# Substitutions in a minibinder against fatty acid-binding protein 5

The target is fatty acid-binding protein 5.

Target sequence: MAIDAFLGKWCLISSEGFDEYMKELGVGMAMRKMGSMAKPDVYIIKDGDTITVKTESTFKTSQFSFKLGEKFEENTLDGRKTQTLVSLKDDGSLIQEQEWDGKKTIITRKLVDGQLVVECDMNGIKCVRVYQKA

Starting binder sequence: GPPTRSERSEQITVALAPLVLAFIARKGAKGANLNNPAARREFERLARERLGHFDRGELEEHLREFVREMRALQ

Predicted structure:
């Protein structure tokens, strides 16, 4: 129901704070430069209760699948192996919590005026990336 | 003033990123996979040729680190 609004193909149209966020995650300079040059397409797909988020960029395609409310092991694009939980808040936001090595980052996805707004937070270092529906 | 070591390190990494993207575009994902020794040697040769204006020792250091990170991604 509420998750259905997130489904589809999303194209990156703006990004602020991404290098700083990646640096706080511990991402090396090479990967940060590659990541900052990328203009990925994101596909959000549902099959039954399973949701898949697929990210396509020039240098790498990555995806993860989950059921809402069920923890899973995620191999992140940047090479972390995390315990991840994705849930829907009452306000319709999709909250992704990643935990690894005693650390935690939170990725919040919201729909604002038909755009997908992705906010990443690591230790108070924030990144906002905005996508347009394709 | 002249660039610091940290600034030269960033310059080298900034230059390597578009070279590997061009390498991937030319060879395809399989052919550009740096876990393949032949592909790795070809990319390293390209990097040495195109970035010959950097200090040789610094280039080799950062090329090694860059390749290590790329292999982990691929």

All structures and outcomes here are computed predictions, and none has been tested experimentally.

## Trial 1: E10->D + E69->G

In the starting design, the first parent, binder E10 on helix 1 forms a salt bridge with target K33. Binder E69 on helix 3 rests against target G28 and A30 and hydrogen-bonds to the backbone of target M31. The predicted effect of E10->D + E69->G on binding is a reduction, and the parent is kept. The variant cannot be placed reliably on the target. A shortened acid at position 10, a missing side chain at 69, or both could be responsible.

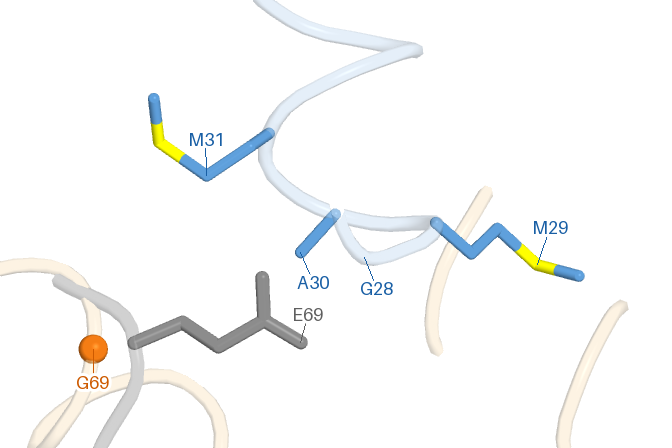
E69->G is shown beside target G28, M29, A30 and M31, with the old side chain gray, the new residue orange and the target residues blue. These views use one predicted model apiece and draw its polar contacts as dashes; some don't hold up in repeat predictions, and the text doesn't count them.

## Trial 2: I24->H + E69->V

Binder I24 on helix 1 grazes target T58 and F59, while binder E69 meets target G28, A30 and M31. With I24->H + E69->V in place, modelled binding is weaker than for the parent, and both are dropped. The bound arrangement is uncertain. Valine cannot reproduce the glutamate's hydrogen bond, but its effect cannot be separated from that of histidine.

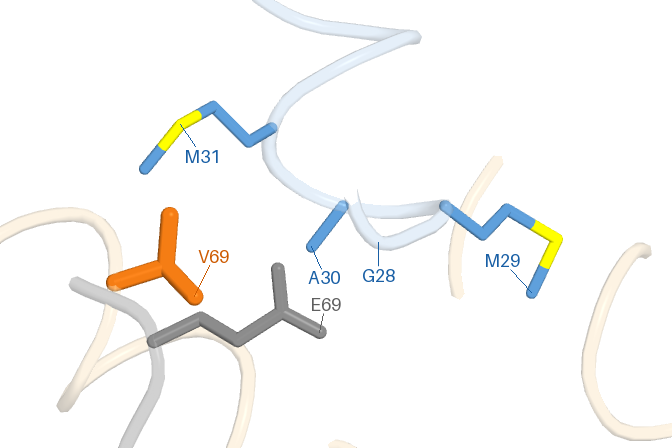
E69->V is shown with target G28, M29, A30 and M31.

## Trial 3: V14->Q

Binder V14 on helix 1 lies against target K33. Once V14->Q is introduced, the binder is predicted to be neither tighter nor weaker, so valine stays. Glutamine keeps the contact, and binder I24 settles against target F59. Either side chain can apparently cover the lysine's hydrocarbon stem.

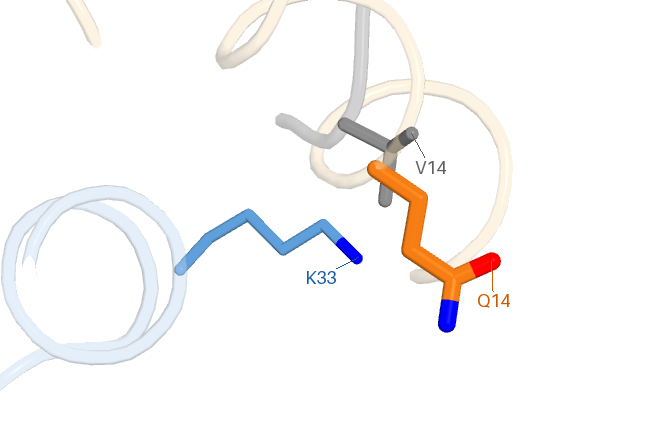
V14->Q is shown with target K33.

## Trial 4: E10->D + F66->N

Binder E10 pairs with target K33, and binder F66 on helix 3 covers target A30. Applied to the parent, E10->D + F66->N strongly disfavors predicted binding and is discarded. No dependable complex emerges. Replacing an aromatic ring with a small amide probably removes nonpolar packing, and aspartate may reach the lysine less easily, but neither substitution is tested alone.

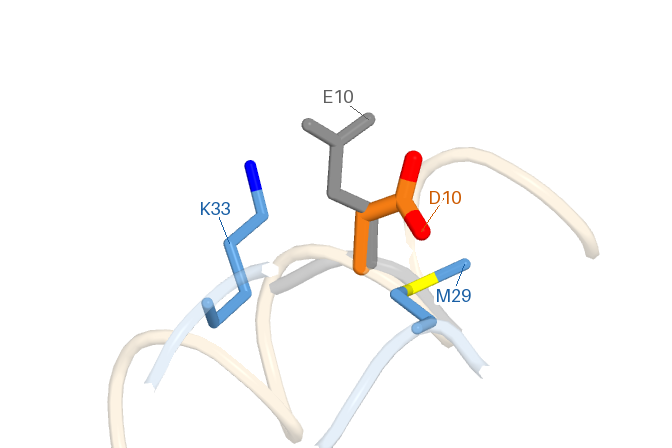
E10->D is shown with target M29 and K33, with the variant laid onto the parent's pose.

## Trial 5: S9->A + A29->R

Binder S9 on helix 1 only brushes target M29, and binder A29, in a loop, has no consistent target contact. The computed effect of S9->A + A29->R on binding is an improvement, and the variant becomes the parent.

Binder A9 makes no lasting contact. Binder R29 hydrogen-bonds to the backbone of target S57 and T58 and to target T61, and lies along target T58 and F59. Binder I24 also gains contact with target F59. Arginine's reach and multiple donors plausibly suit these exposed polar groups, although this trial does not isolate its contribution.

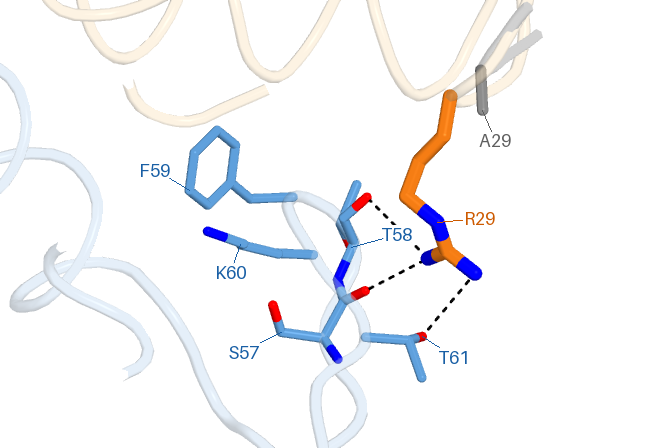
A29->R is shown with target S57, T58, F59, K60 and T61.

## Trial 6: L21->M

Binder L21 on helix 1 sits against target M34 and M37. With L21->M in place, expected binding is about the same as for the parent, which is retained. Methionine keeps both contacts and also reaches target T58 and F59. The cost of ordering a more flexible side chain may offset the wider contact.

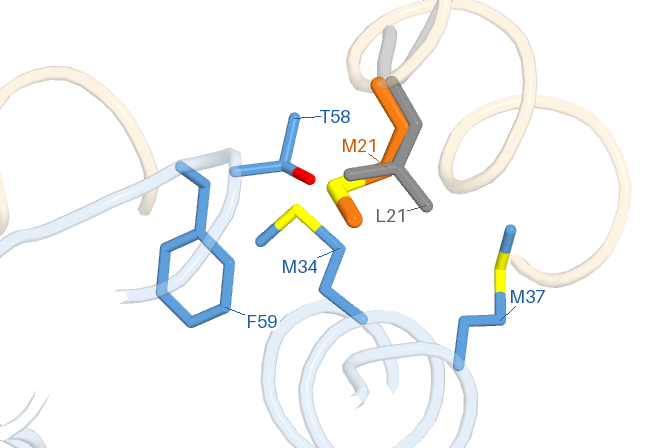
L21->M is shown with target M34, M37, T58 and F59.

## Trial 7: T13->L

Binder T13 on helix 1 touches target M29. Once T13->L is introduced, the design becomes a weaker binder in the prediction, and threonine is kept. Leucine still meets target M29, but binder E10 loses the contact it has with that residue in the parent. The larger side chain may crowd its neighbor one helical turn away.

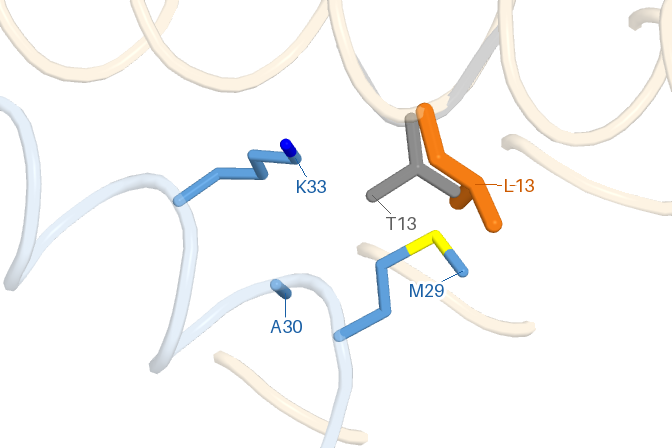
T13->L is shown with target M29, A30 and K33.

## Trial 8: E69->P

In the parent, binder E69 lies against target G28 and A30. Applied there, E69->P heavily disfavors modelled binding and is not kept. The variant has no well-defined position on the target. Proline removes the carboxylate and lacks a backbone NH, so it may both give up local contacts and distort helix 3.

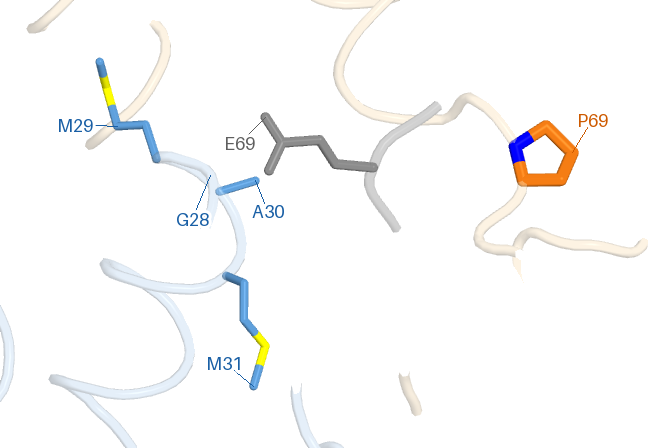
E69->P is shown with target G28, M29, A30 and M31, with the variant superimposed on the parent's pose.

## Trial 9: A17->S

Binder A17 on helix 1 abuts target K33. Judged against the parent, the predicted effect of A17->S on binding is neutral, and alanine stays. Serine touches target K33 and M34. It is probably small enough for the same space, and its hydroxyl shows no hydrogen bond to the target.

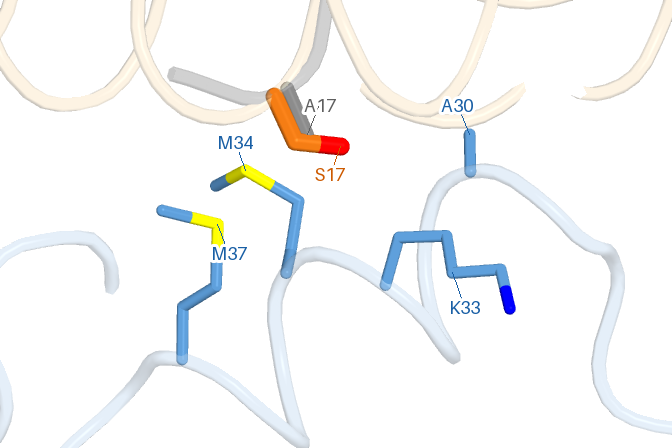
A17->S is shown with target A30, K33, M34 and M37.

## Trial 10: Q74->M

Q74, the binder's last residue, lies beyond helix 3 and has no regular target partner. With Q74->M in place, computed binding roughly matches that of the parent, which is kept. Methionine reaches target F59, and binder R29 adds contact with target K60. Packing by a mobile chain end may be worth little.

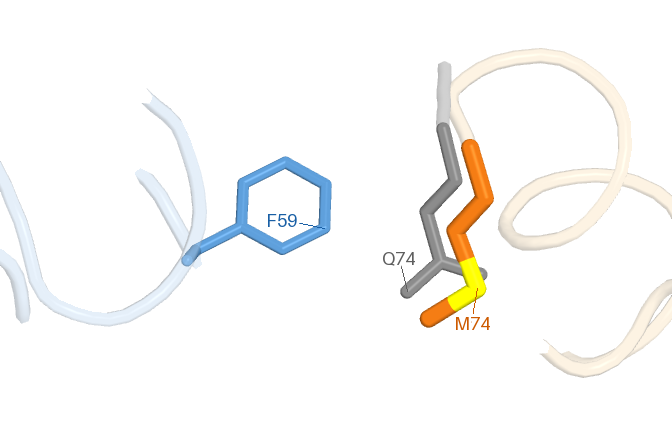
Q74->M is shown with target F59.

## Trial 11: E10->Y + Q74->K

Binder E10 touches target M29 and forms the salt bridge with target K33, whereas binder Q74 remains unengaged. Once E10->Y + Q74->K is introduced, the binder is predicted to be weaker, and the pair is dropped. Tyrosine only skims target M29 and K33, and binder K74 finds no steady partner. The lost salt bridge is a plausible cause, though the added positive charge could also contribute.

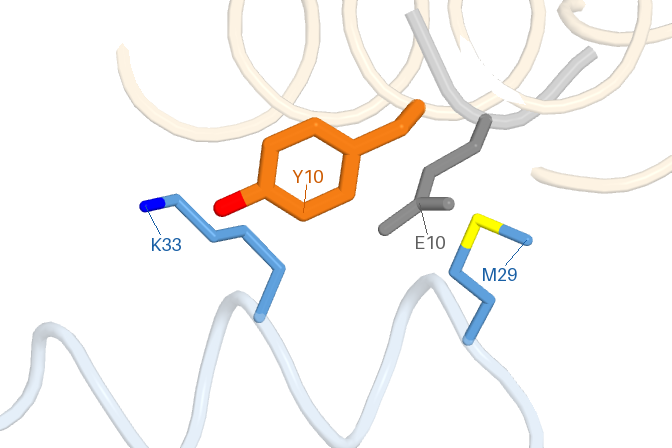
E10->Y is shown with target M29 and K33.

## Trial 12: R29->G

Binder R29 hydrogen-bonds to target S57, T58 and T61 and rests on target T58 and F59. Applied to the parent, R29->G disfavors predicted binding, so arginine is retained. Glycine holds none of these contacts. Because binder A9 is still present, the result suggests that arginine contributes in its own right, although glycine may also loosen the loop.

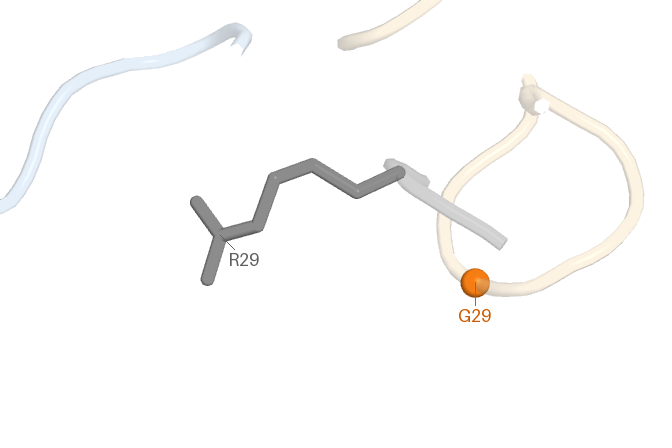
R29->G is shown with the parent laid onto the variant's pose, with no target residue near enough to be drawn.

## Trial 13: Q74->I

Binder Q74 has no persistent contact with the target. The modelled effect of Q74->I on binding is neutral, and the parent is unchanged. Isoleucine makes only glancing contact with target F59. As with methionine, a nonpolar side chain here seems too peripheral to matter.

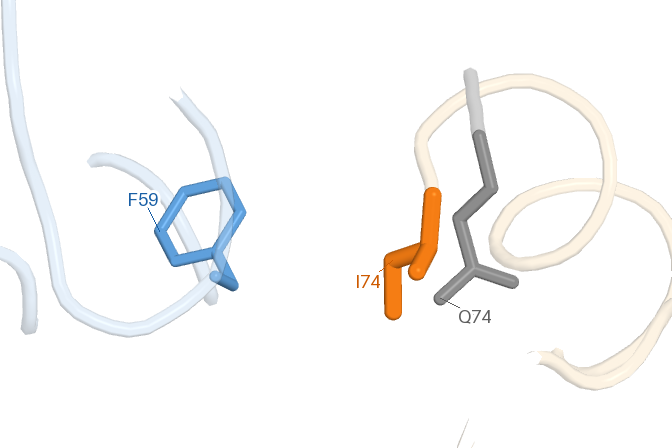
Q74->I is shown with target F59.

## Trial 14: E10->I

Binder E10 lies against target M29 and pairs with the charge of target K33. With E10->I in place, predicted binding is weaker than for the parent, and glutamate stays. Isoleucine keeps the contact with target M29 but not the salt bridge, and binder R29 loses its hydrogen bond to the backbone of target T58. Nonpolar contact alone appears not to replace the charge pair.

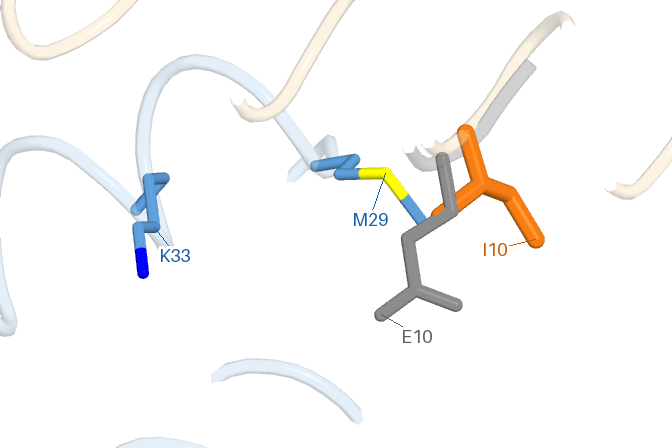
E10->I is shown with target M29 and K33.

## Trial 15: P18->R

Binder P18 sits within helix 1 and touches target M37. Once P18->R is introduced, the design is predicted to bind far more tightly, and it becomes the parent.

Arginine touches the same methionine, and the contact changes lie elsewhere on the helix. Binder E10 and T13 gain packing against target K33, binder V14 reaches target M37, and binder E10 leaves target M29. Removing proline may let helix 1 form more regularly and seat better. No other replacement is tried here, so whether arginine itself matters is unresolved.

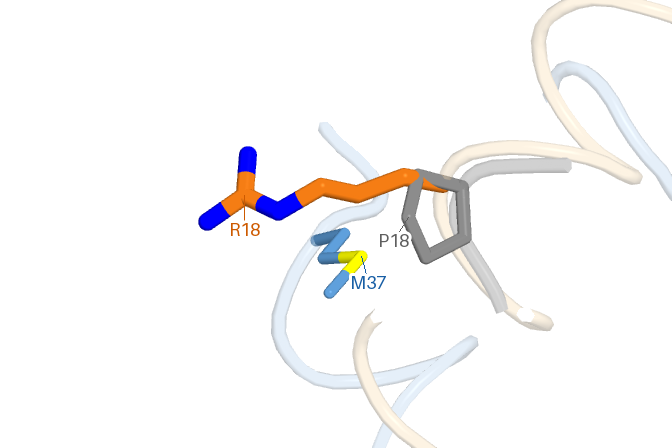
P18->R is shown with target M37.

## Trial 16: V20->Y

Binder V20 on helix 1 contacts target M34. Applied to the parent, V20->Y favors computed binding and is carried forward. Tyrosine stays on target M34, while binder T13 gains contact with target A30, and binder M70 with target A30 and M31. Aromatic rings often pack well against methionine, and the larger side chain may help both binder helices fit the target.

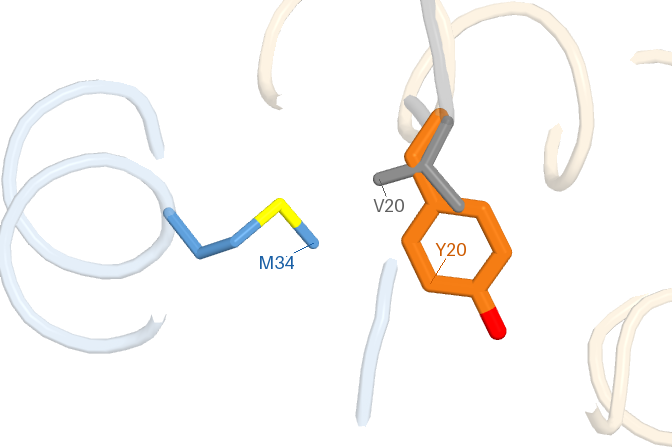
V20->Y is shown with target M34.

## Final design: S9->A + P18->R + V20->Y + A29->R

The variant from trial 16 is the best overall. Its predicted binding is far better than that of the starting design, and its interface is modelled with confidence.

Final binder sequence: GPPTRSERAEQITVALARLYLAFIARKGRKGANLNNPAARREFERLARERLGHFDRGELEEHLREFVREMRALQ

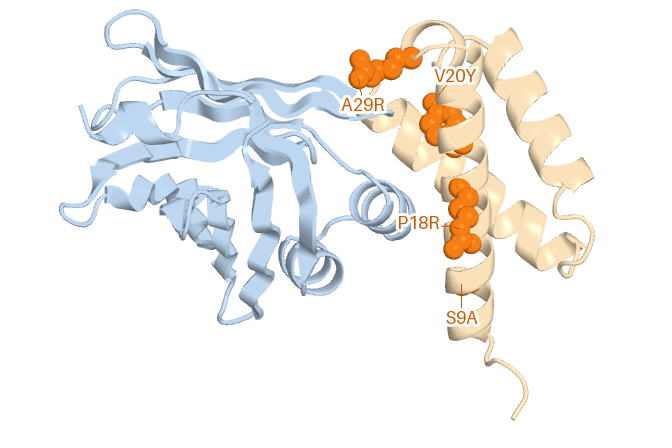
The final complex is shown with the target pale blue, the binder pale orange and the side chains that differ from the start as orange spheres.

## What the predictions favor against this target

The predictions favor a binder that covers the methionine-rich helical surface formed by target M29, A30, M31, K33, M34 and M37. Binder T13, V14, A17, R18, Y20 and L21 do this from helix 1, and binder F66, M70 and L73 from helix 3. Tyrosine is preferred to valine at binder position 20, and threonine to leucine at 13. The largest predicted gain comes from replacing proline at 18 with helix-compatible arginine.

Polar contacts flank this surface. Glutamate is favored at binder position 10, opposite target K33, and arginine at binder position 29, along target S57 to T61. In the final model, binder E69 hydrogen-bonds to the backbone of target M29, A30 and M31, probably capping that helix. Every variant lacking this glutamate fares worse, although only proline is tested alone.

Binder position 14 tolerates glutamine, 17 serine, 21 methionine, and 74 methionine or isoleucine, all without predicted gain. The predictions argue against proline in the contacting helices, removal of the charge at binder position 10, and loss of the loop arginine. They also support keeping binder F66, though that evidence comes only from a double substitution.